A phenylalanine lies exposed on a target helix, flanked by acids and lysines, and the binder's loops crowd around it. The target was a MafI family immunity protein from Mucilaginibacter, and the binder was a nanobody. Every structure and every ranking here came from a prediction model's reading of the interface; none was measured at a bench.

Target sequence: MVFGYRKLNRALKELISKAKETALPQKDITSAEEFVEYGEPLLALEQLVEQLFEFSIPISAELYDAVEQCGILMDMPADKYFYLKELIK

Starting nanobody sequence: EVQLVESGGGTVQPGGSLRLSCEVSGTITRYNLMGWDRQAPGKQRELVATISYRGVTYYADSVKGRFAISRDKDKNTVYLEMNNLKPEDTAVYYCDVRPIRIGSSDDYLSWGQGTQVTVSS

Residues were counted straight along each chain, without an antibody numbering scheme. The phenylalanine was the target's F82. In the starting model it was touched by the binder's L33 from CDR1 and by T50, S52, V56 and Y58 from CDR2. Nearby, the target's F53 met R30 and Y31 of CDR1 and I100 of CDR3. Acids (E46, E50, E54, D79, E86) ringed these greasy patches, with K80 and K85 among them.

Each mutant below carried one or two substitutions and was compared with the template, the best design so far. A mutant predicted to beat the template replaced it; otherwise the template stayed.

## Y58W

Mutant Y58W, scored against the target: a predicted gain in affinity. Position 58 sits in CDR2, where the tyrosine had rested on the target's A78 and F82. The tryptophan rested on the same two residues. Because this substitution was made alone, the gain belonged to it. A likely reason is size: tryptophan offers a larger aromatic surface to a nonpolar patch. W58 entered the template.

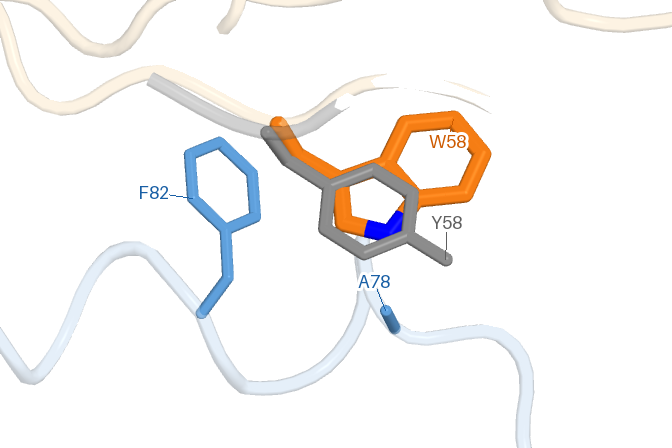
Y58W in close-up, with the old side chain in gray, the new one in orange and the target's A78 and F82 in blue. These views use one predicted model apiece and draw its polar contacts as dashes; a bond that most other predictions lack is treated as absent in the text.

## V56P and I100F

The predicted outcome of V56P with I100F for engagement of the target was a loss, and a large one. In the template, V56 in CDR2 lay against the target's F82, K85 and E86, while I100 in CDR3 lay against F53 and Y83. The model settled on no trustworthy arrangement for the mutant, so its new contacts could not be read. Phenylalanine is bulkier than isoleucine and may have fitted poorly, but the pair was never separated. The template kept V56 and I100.

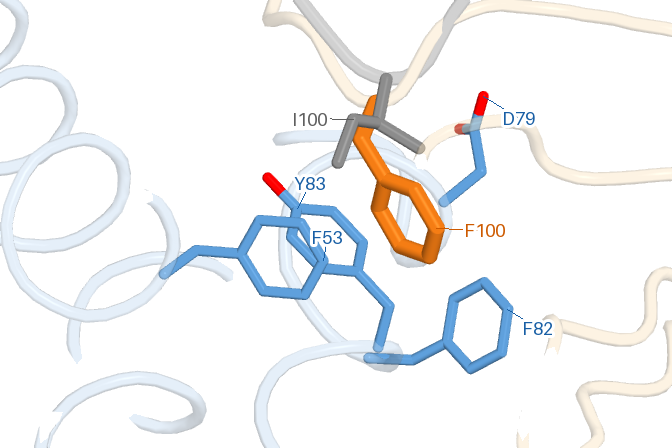
I100F in close-up, the mutant laid onto the earlier design's pose, with the target's F53, D79, F82 and Y83.

## I100M

Mutant I100M on the binder: predicted affinity decreased relative to the template. Here position 100 was changed by itself. Methionine touched the target's F53 and Y83, just as isoleucine had. Elsewhere the binder even gained ground, with W58 reaching D79 and I102 reaching L45. The contacts therefore don't explain the decline, a useful reminder that a longer contact list need not mean a better prediction. The template kept I100.

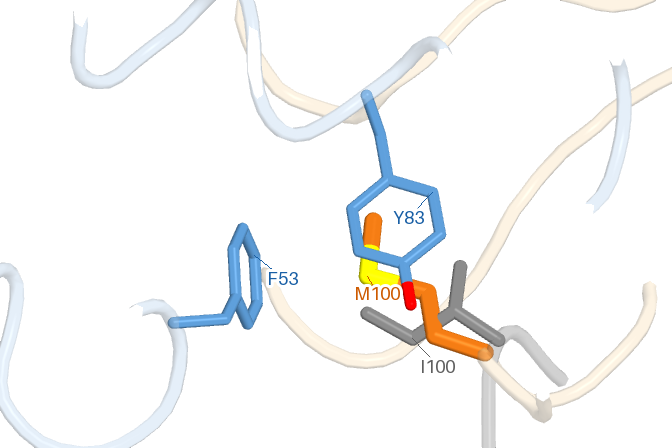
I100M in close-up, with the target's F53 and Y83.

## W58G and D106S

With the template as the baseline, W58G together with D106S was predicted to lower affinity for the target by a wide margin. W58 had covered the target's A78 and F82; D106, in CDR3, had no steady partner there. No dependable pose emerged for the mutant. Glycine has no side chain to cover a nonpolar patch, which probably hurt, although D106S was present too and its share is unknown. The template was unchanged.

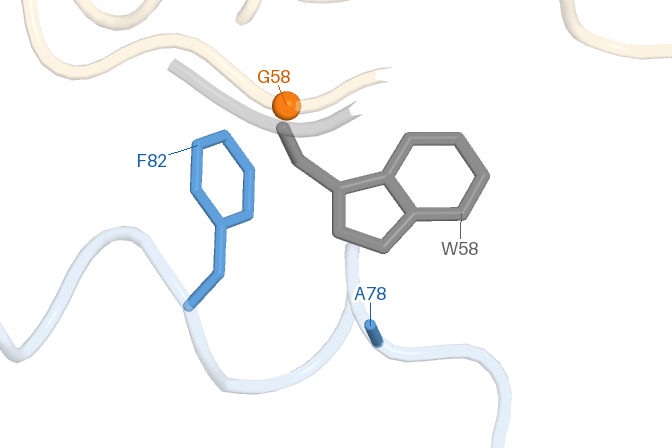
W58G in close-up, with the target's A78 and F82.

## Y31V and S52T

Y31V with S52T: modelled binding deteriorated badly versus the template. In CDR1, Y31 had lain against the target's F53 and hydrogen-bonded to E54; V31 only grazed F53. In CDR2, T52 kept the hydrogen bond that S52 had made to E86 and added contact with F82, Y83 and E86. Meanwhile L33 lost Y83, and R98 lost its salt bridge with D79, though W58 gained contact with D79. Valine's smaller size may have left F53 poorly covered, but the two substitutions were not told apart. Neither was kept.

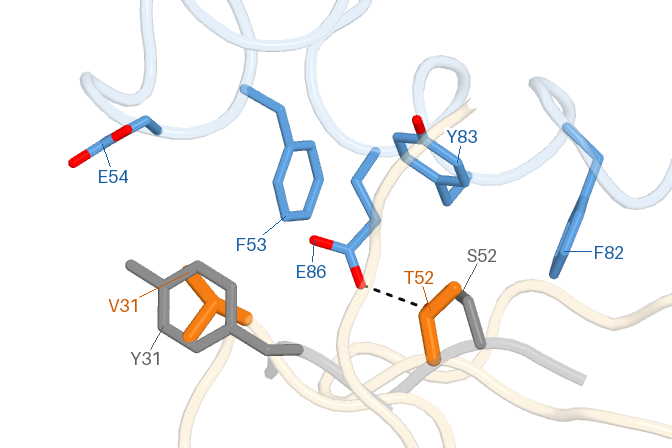
Y31V and S52T in close-up, with the target's F53, E54, F82, Y83 and E86.

## P99K and I102L

It was P99K and I102L together whose consequences for binding were computed here: binding was predicted to improve. Both positions are in CDR3. Residue 99 had no steady target contact as proline or as lysine. At 102, isoleucine had little more than brushed the target's K80, whereas leucine settled against L45, E46, V49 and M76. W58 also gained D79, while R98 came near K80, a pairing of like charges. Burying a nonpolar side chain among L45, V49 and M76 plausibly helped, though the pair was not split. K99 and L102 joined W58 in the template.

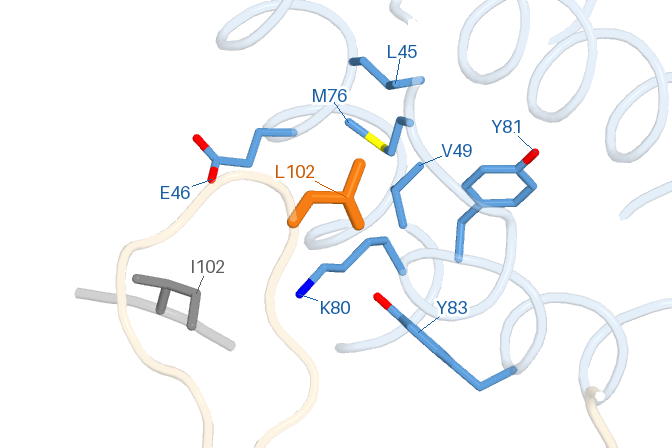
I102L in close-up, the old binder laid onto the new pose, with the target's L45, E46, V49, M76, K80, Y81 and Y83.

## R54L and I100S

Mutant R54L with I100S, scored against the target: a large predicted loss in affinity. R54 in CDR2 had lain along the target's E86, and its backbone had hydrogen-bonded to that same residue. I100 had covered F53 and Y83. The model gave no reliable placement for the mutant. Both new residues suited their surroundings less well on paper: leucine lacks the positive charge that sits well beside an acid, and serine is small and polar against two aromatics. The template stood.

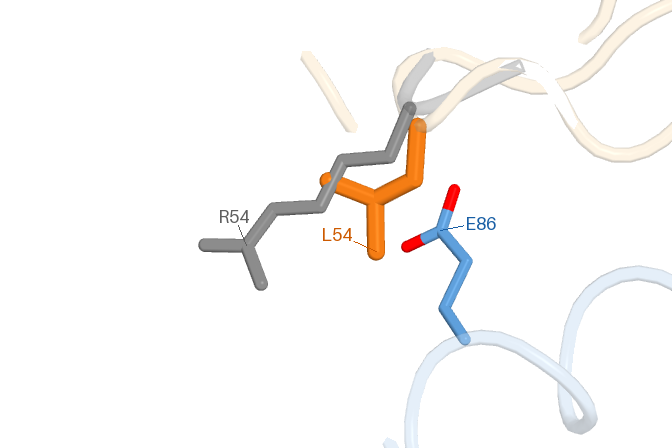
R54L in close-up, the mutant laid onto the earlier design's pose, with the target's E86.

## Y31L

The predicted outcome of Y31L for engagement of the target was no change. Leucine cannot make the side-chain hydrogen bond that Y31 had made to the target's E54, but it still covered F53 and now touched E54 as well. R30 took up a hydrogen bond to the backbone of E54 while giving up its contact with F53, and S52 drew away from F82 and Y83. These gains and losses may simply have balanced. With no advantage shown, the template kept Y31.

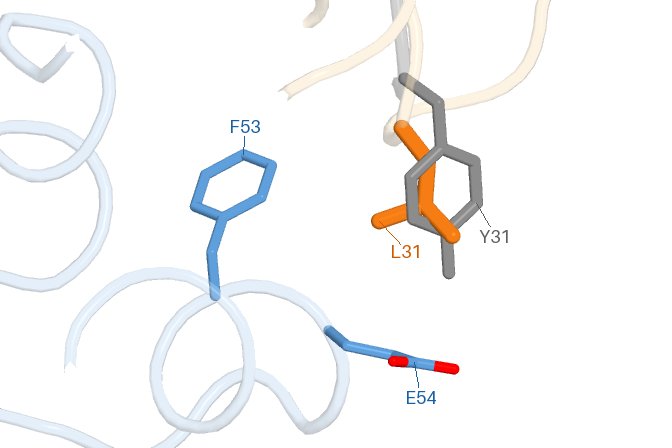
Y31L in close-up, with the target's F53 and E54.

## R30I and R101W

Mutant R30I with R101W on the binder: predicted affinity decreased sharply relative to the template. In CDR1, R30 had touched the target's F53 and hydrogen-bonded to its backbone and to S56; I30 just skimmed F53. In CDR3, R101 had only lightly met E50 and K80, whereas W101 lay firmly on E50 and F53. R54 gained a salt bridge with E86, but Y31 lost its bond to E54, S52 lost Y83 and W58 lost D79. Removing two positive charges near an acidic surface may have mattered more than the added aromatic contact. The template kept both arginines.

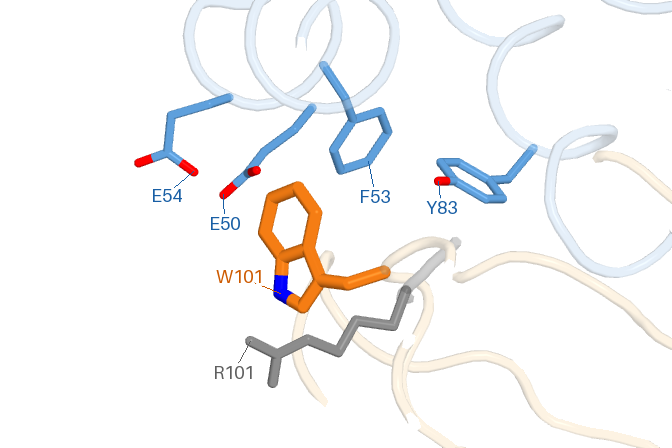
R101W in close-up, with the target's E50, F53, E54 and Y83.

## Y31L and W58Y

With the template as the baseline, Y31L together with W58Y was predicted to lower affinity for the target. L31 kept F53 but lost the hydrogen bond to E54. Y58 touched the target's A78, D79 and F82, exactly as W58 had. R30 gained a hydrogen bond to the backbone of E54, and the backbone of L102 gained one to E50, while S52 lost F82 and Y83. Y31L alone had matched this same template, so the decline probably came from W58Y, perhaps through its smaller aromatic surface. The template kept Y31 and W58.

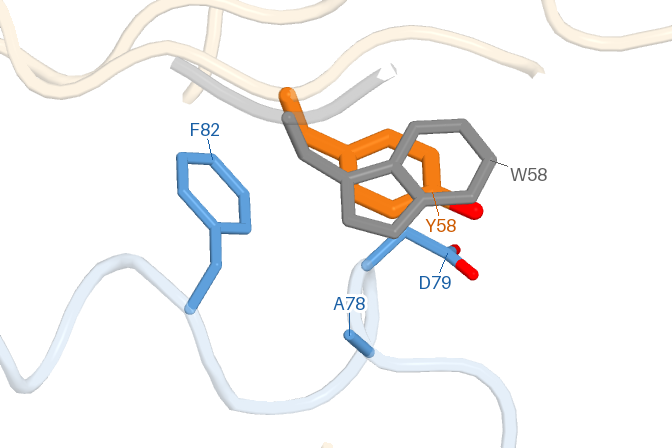
W58Y in close-up, with the target's A78, D79 and F82.

## Y53W and D107V

Y53W with D107V: modelled binding deteriorated versus the template. In CDR2, residue 53 lightly touched the target's E86 both before and after. In CDR3, D107 had formed a salt bridge with K80, and V107 had no steady partner. Losing an opposite charge beside a lysine is the likelier cost, yet Y53W could have contributed. Neither substitution was kept.

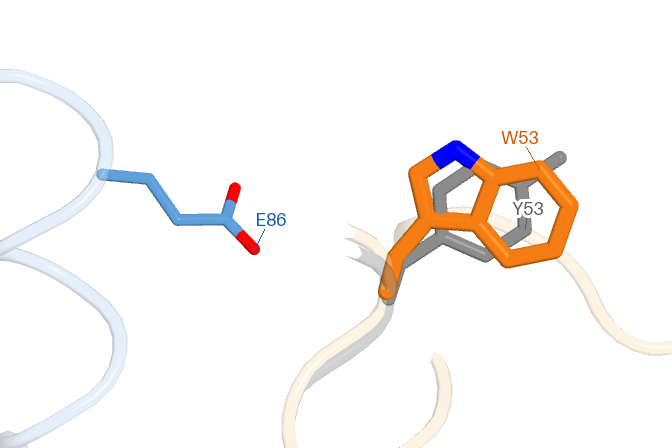
Y53W in close-up, with the target's E86.

## T50S and I100P

It was T50S and I100P together whose consequences for binding were computed here: binding was predicted to improve. S50, in CDR2, lay on the target's F82 as T50 had. P100 lay on F53 and Y83 as I100 had. The differences were in the neighbours: Y31 moved from F53 to E54 and hydrogen-bonded to its backbone, S52 came to rest on E86, and R30 lost its contact with F53 and its hydrogen bond to that residue's backbone. These contacts don't say why the balance was favorable, or which substitution mattered more. S50 and P100 entered the template beside W58, K99 and L102.

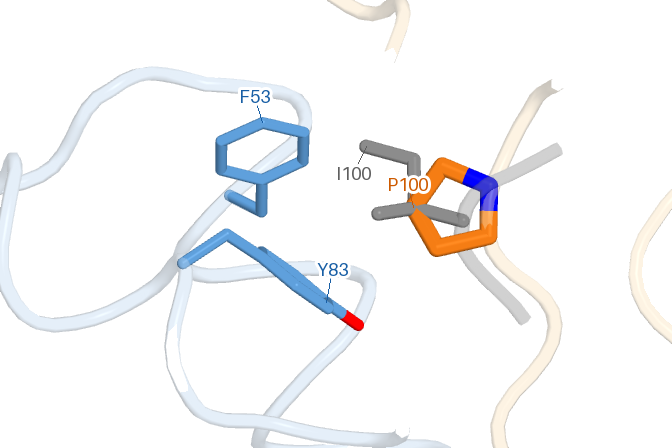
I100P in close-up, with the target's F53 and Y83.

## R30Y and L33G

Mutant R30Y with L33G, scored against the target: a large predicted loss in affinity. R30 now only skimmed the target's F53 and S56, but L33, also in CDR1, lay against F82 and Y83. The mutant's pose was too uncertain to interpret. Glycine would leave those two aromatics without a nonpolar partner, a plausible cause, although R30Y was tested only in this company. The template kept R30 and L33.

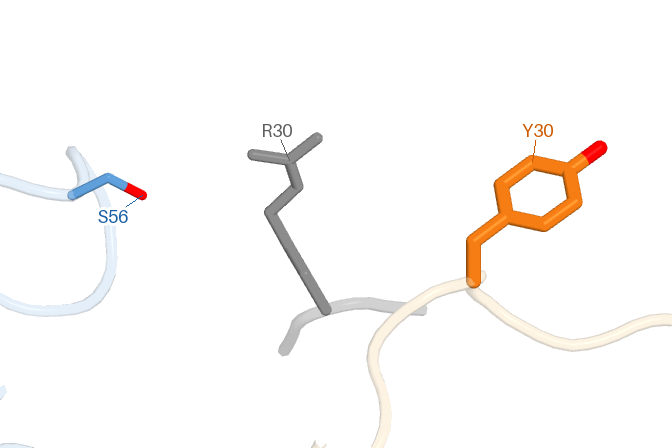
R30Y in close-up, the mutant laid onto the earlier design's pose, with the target's S56.

## L109E

The predicted outcome of L109E for engagement of the target was no change. Position 109 lies at the far end of CDR3, and neither leucine nor glutamate had a steady contact with the target. Even adding a negative charge made no predicted difference, presumably because the residue stands away from the interface. The template kept L109.

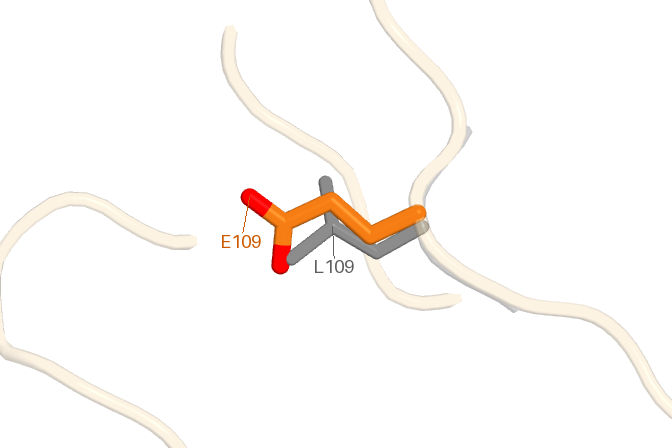
L109E in close-up, with no target residue near enough to be drawn.

## R54M and G103W

Mutant R54M with G103W on the binder: predicted affinity decreased relative to the template. M54 still lay on the target's E86, but the backbone hydrogen bond there was gone. In CDR3, G103 had hardly met L42 and E46; W103 covered both and hydrogen-bonded to E46. L102 gained K80, yet its backbone lost a hydrogen bond to E50, and that of Y53 lost one to E86. An uncharged methionine is a weaker match for acidic E86 than arginine, which may be part of the cost. The template kept R54 and G103.

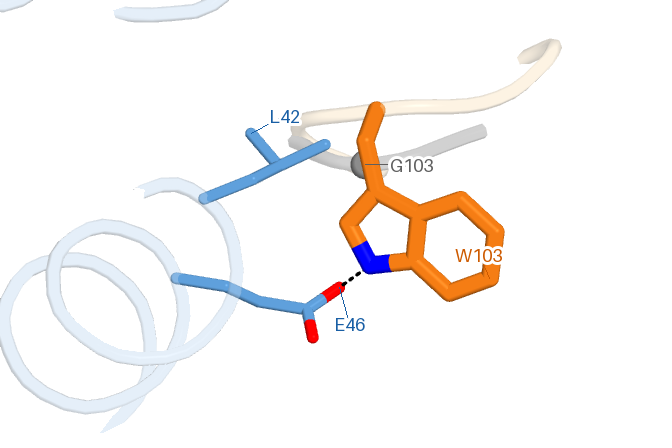
G103W in close-up, with the target's L42 and E46.

## S50D and L102G

With the template as the baseline, S50D together with L102G was predicted to lower affinity for the target by a wide margin. S50 had touched the target's F82. L102 had lain among L45, E46, V49 and M76, with its backbone hydrogen-bonded to E50. The mutant's arrangement could not be trusted. Glycine would abandon the nonpolar pocket and aspartate would set a charge against an aromatic, so either could have done harm. The template was unchanged.

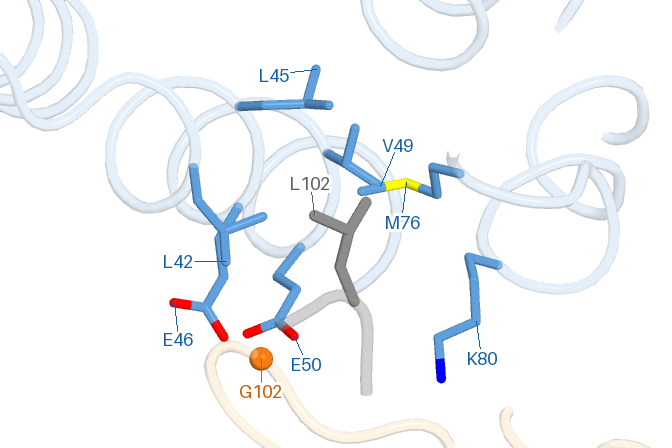
L102G in close-up, the mutant laid onto the earlier design's pose, with the target's L42, L45, E46, V49, E50, M76 and K80.

## S52L and S104G

S52L with S104G: modelled binding deteriorated badly versus the template. L52 spread over the target's F53, F82, Y83 and E86, but leucine cannot make the hydrogen bond S52 had made to E86. In CDR3, residue 104 kept its backbone hydrogen bond to K80. New polar contacts appeared from R54 and G55 to E86 and from K99 to E54, while Y31 lost its bond to E54, L33 lost Y83 and the framework residue L47 lost D79. Exchanging a polar side chain for a greasy one beside an acid may have been costly. Neither substitution was kept.

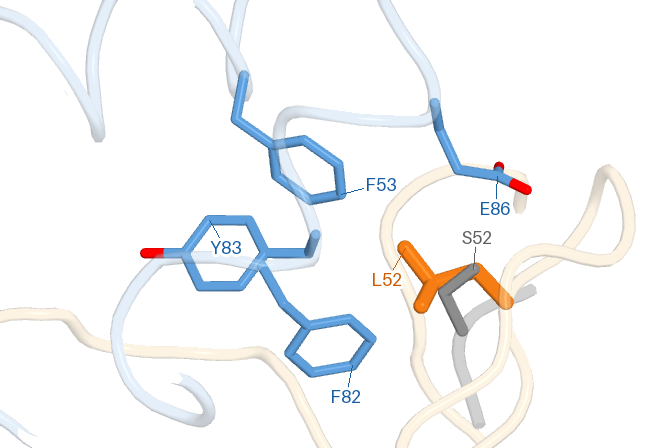
S52L in close-up, with the target's F53, F82, Y83 and E86.

## R30I and D106E

It was R30I and D106E together whose consequences for binding were computed here: binding was predicted to worsen. I30 skimmed the target's F53 and S56, as R30 had, and also E86. E106 kept the salt bridge D106 had made with K80 and the same uneasy closeness to D79. R54 gained a salt bridge with E86 and L102 gained K80, but Y31 lost its bond to E54, and the backbones of R101 and S104 lost theirs to K80. Glutamate's extra length may have unsettled that region, though R30I shares the doubt. The template stayed as it was.

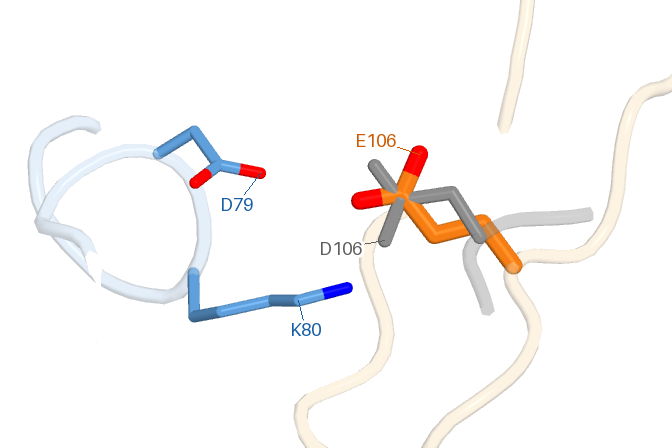
D106E in close-up, with the target's D79 and K80.

## S50I and P100I

Mutant S50I with P100I, scored against the target: a predicted loss in affinity. I50 kept the target's F82 and added D79; I100 kept F53 and Y83. Around them, R30 and Y31 returned to F53, while Y31 gave up E54 and S52 gave up E86. Isoleucine is bulkier than serine, which may have crowded position 50, but the loss cannot be assigned to one site. The template kept S50 and P100.

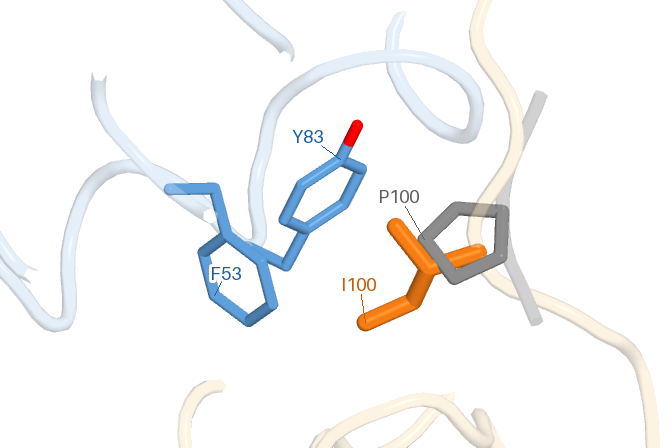
P100I in close-up, with the target's F53 and Y83.

## The design that remained

The overall best carried Y58W, P99K, I102L, T50S and I100P, and was predicted to bind far better than the starting nanobody.

Final nanobody sequence: EVQLVESGGGTVQPGGSLRLSCEVSGTITRYNLMGWDRQAPGKQRELVASISYRGVTWYADSVKGRFAISRDKDKNTVYLEMNNLKPEDTAVYYCDVRKPRLGSSDDYLSWGQGTQVTVSS

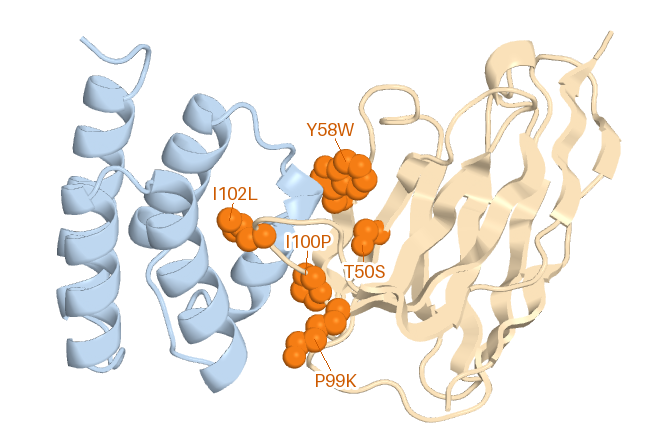
The whole final complex, with the target in pale blue, the binder in pale orange and the side chains that differ from the start as orange spheres.

## What this target wants from a binder

The predictions favor a broad aromatic at position 58, over the target's A78 and F82. This is the firmest lesson: tryptophan improved on tyrosine by itself, and going back appeared costly. They also favor nonpolar side chains at 102, among L45, V49 and M76, and at 33, against F82 and Y83, though the evidence at both came from paired substitutions.

At 100, facing F53 and Y83, proline is favored. Methionine alone fell short of isoleucine, while phenylalanine and serine did badly in pairs. At 50, a small serine did best, but always with a partner change.

Near the acids, the predictions favor keeping arginine at 54 and serine at 52, both beside E86, and arginine at 30. Near K80, they favor keeping the aspartates at 106 and 107. None of these was tested alone. Position 31 tolerated leucine, and 109 tolerated glutamate, away from the interface.

What to avoid, on this evidence, is glycine where a side chain covers a greasy patch, and the loss of a charge that faces its opposite. Extra contact is no safe guide either: several mutants gained it and were still predicted to bind worse.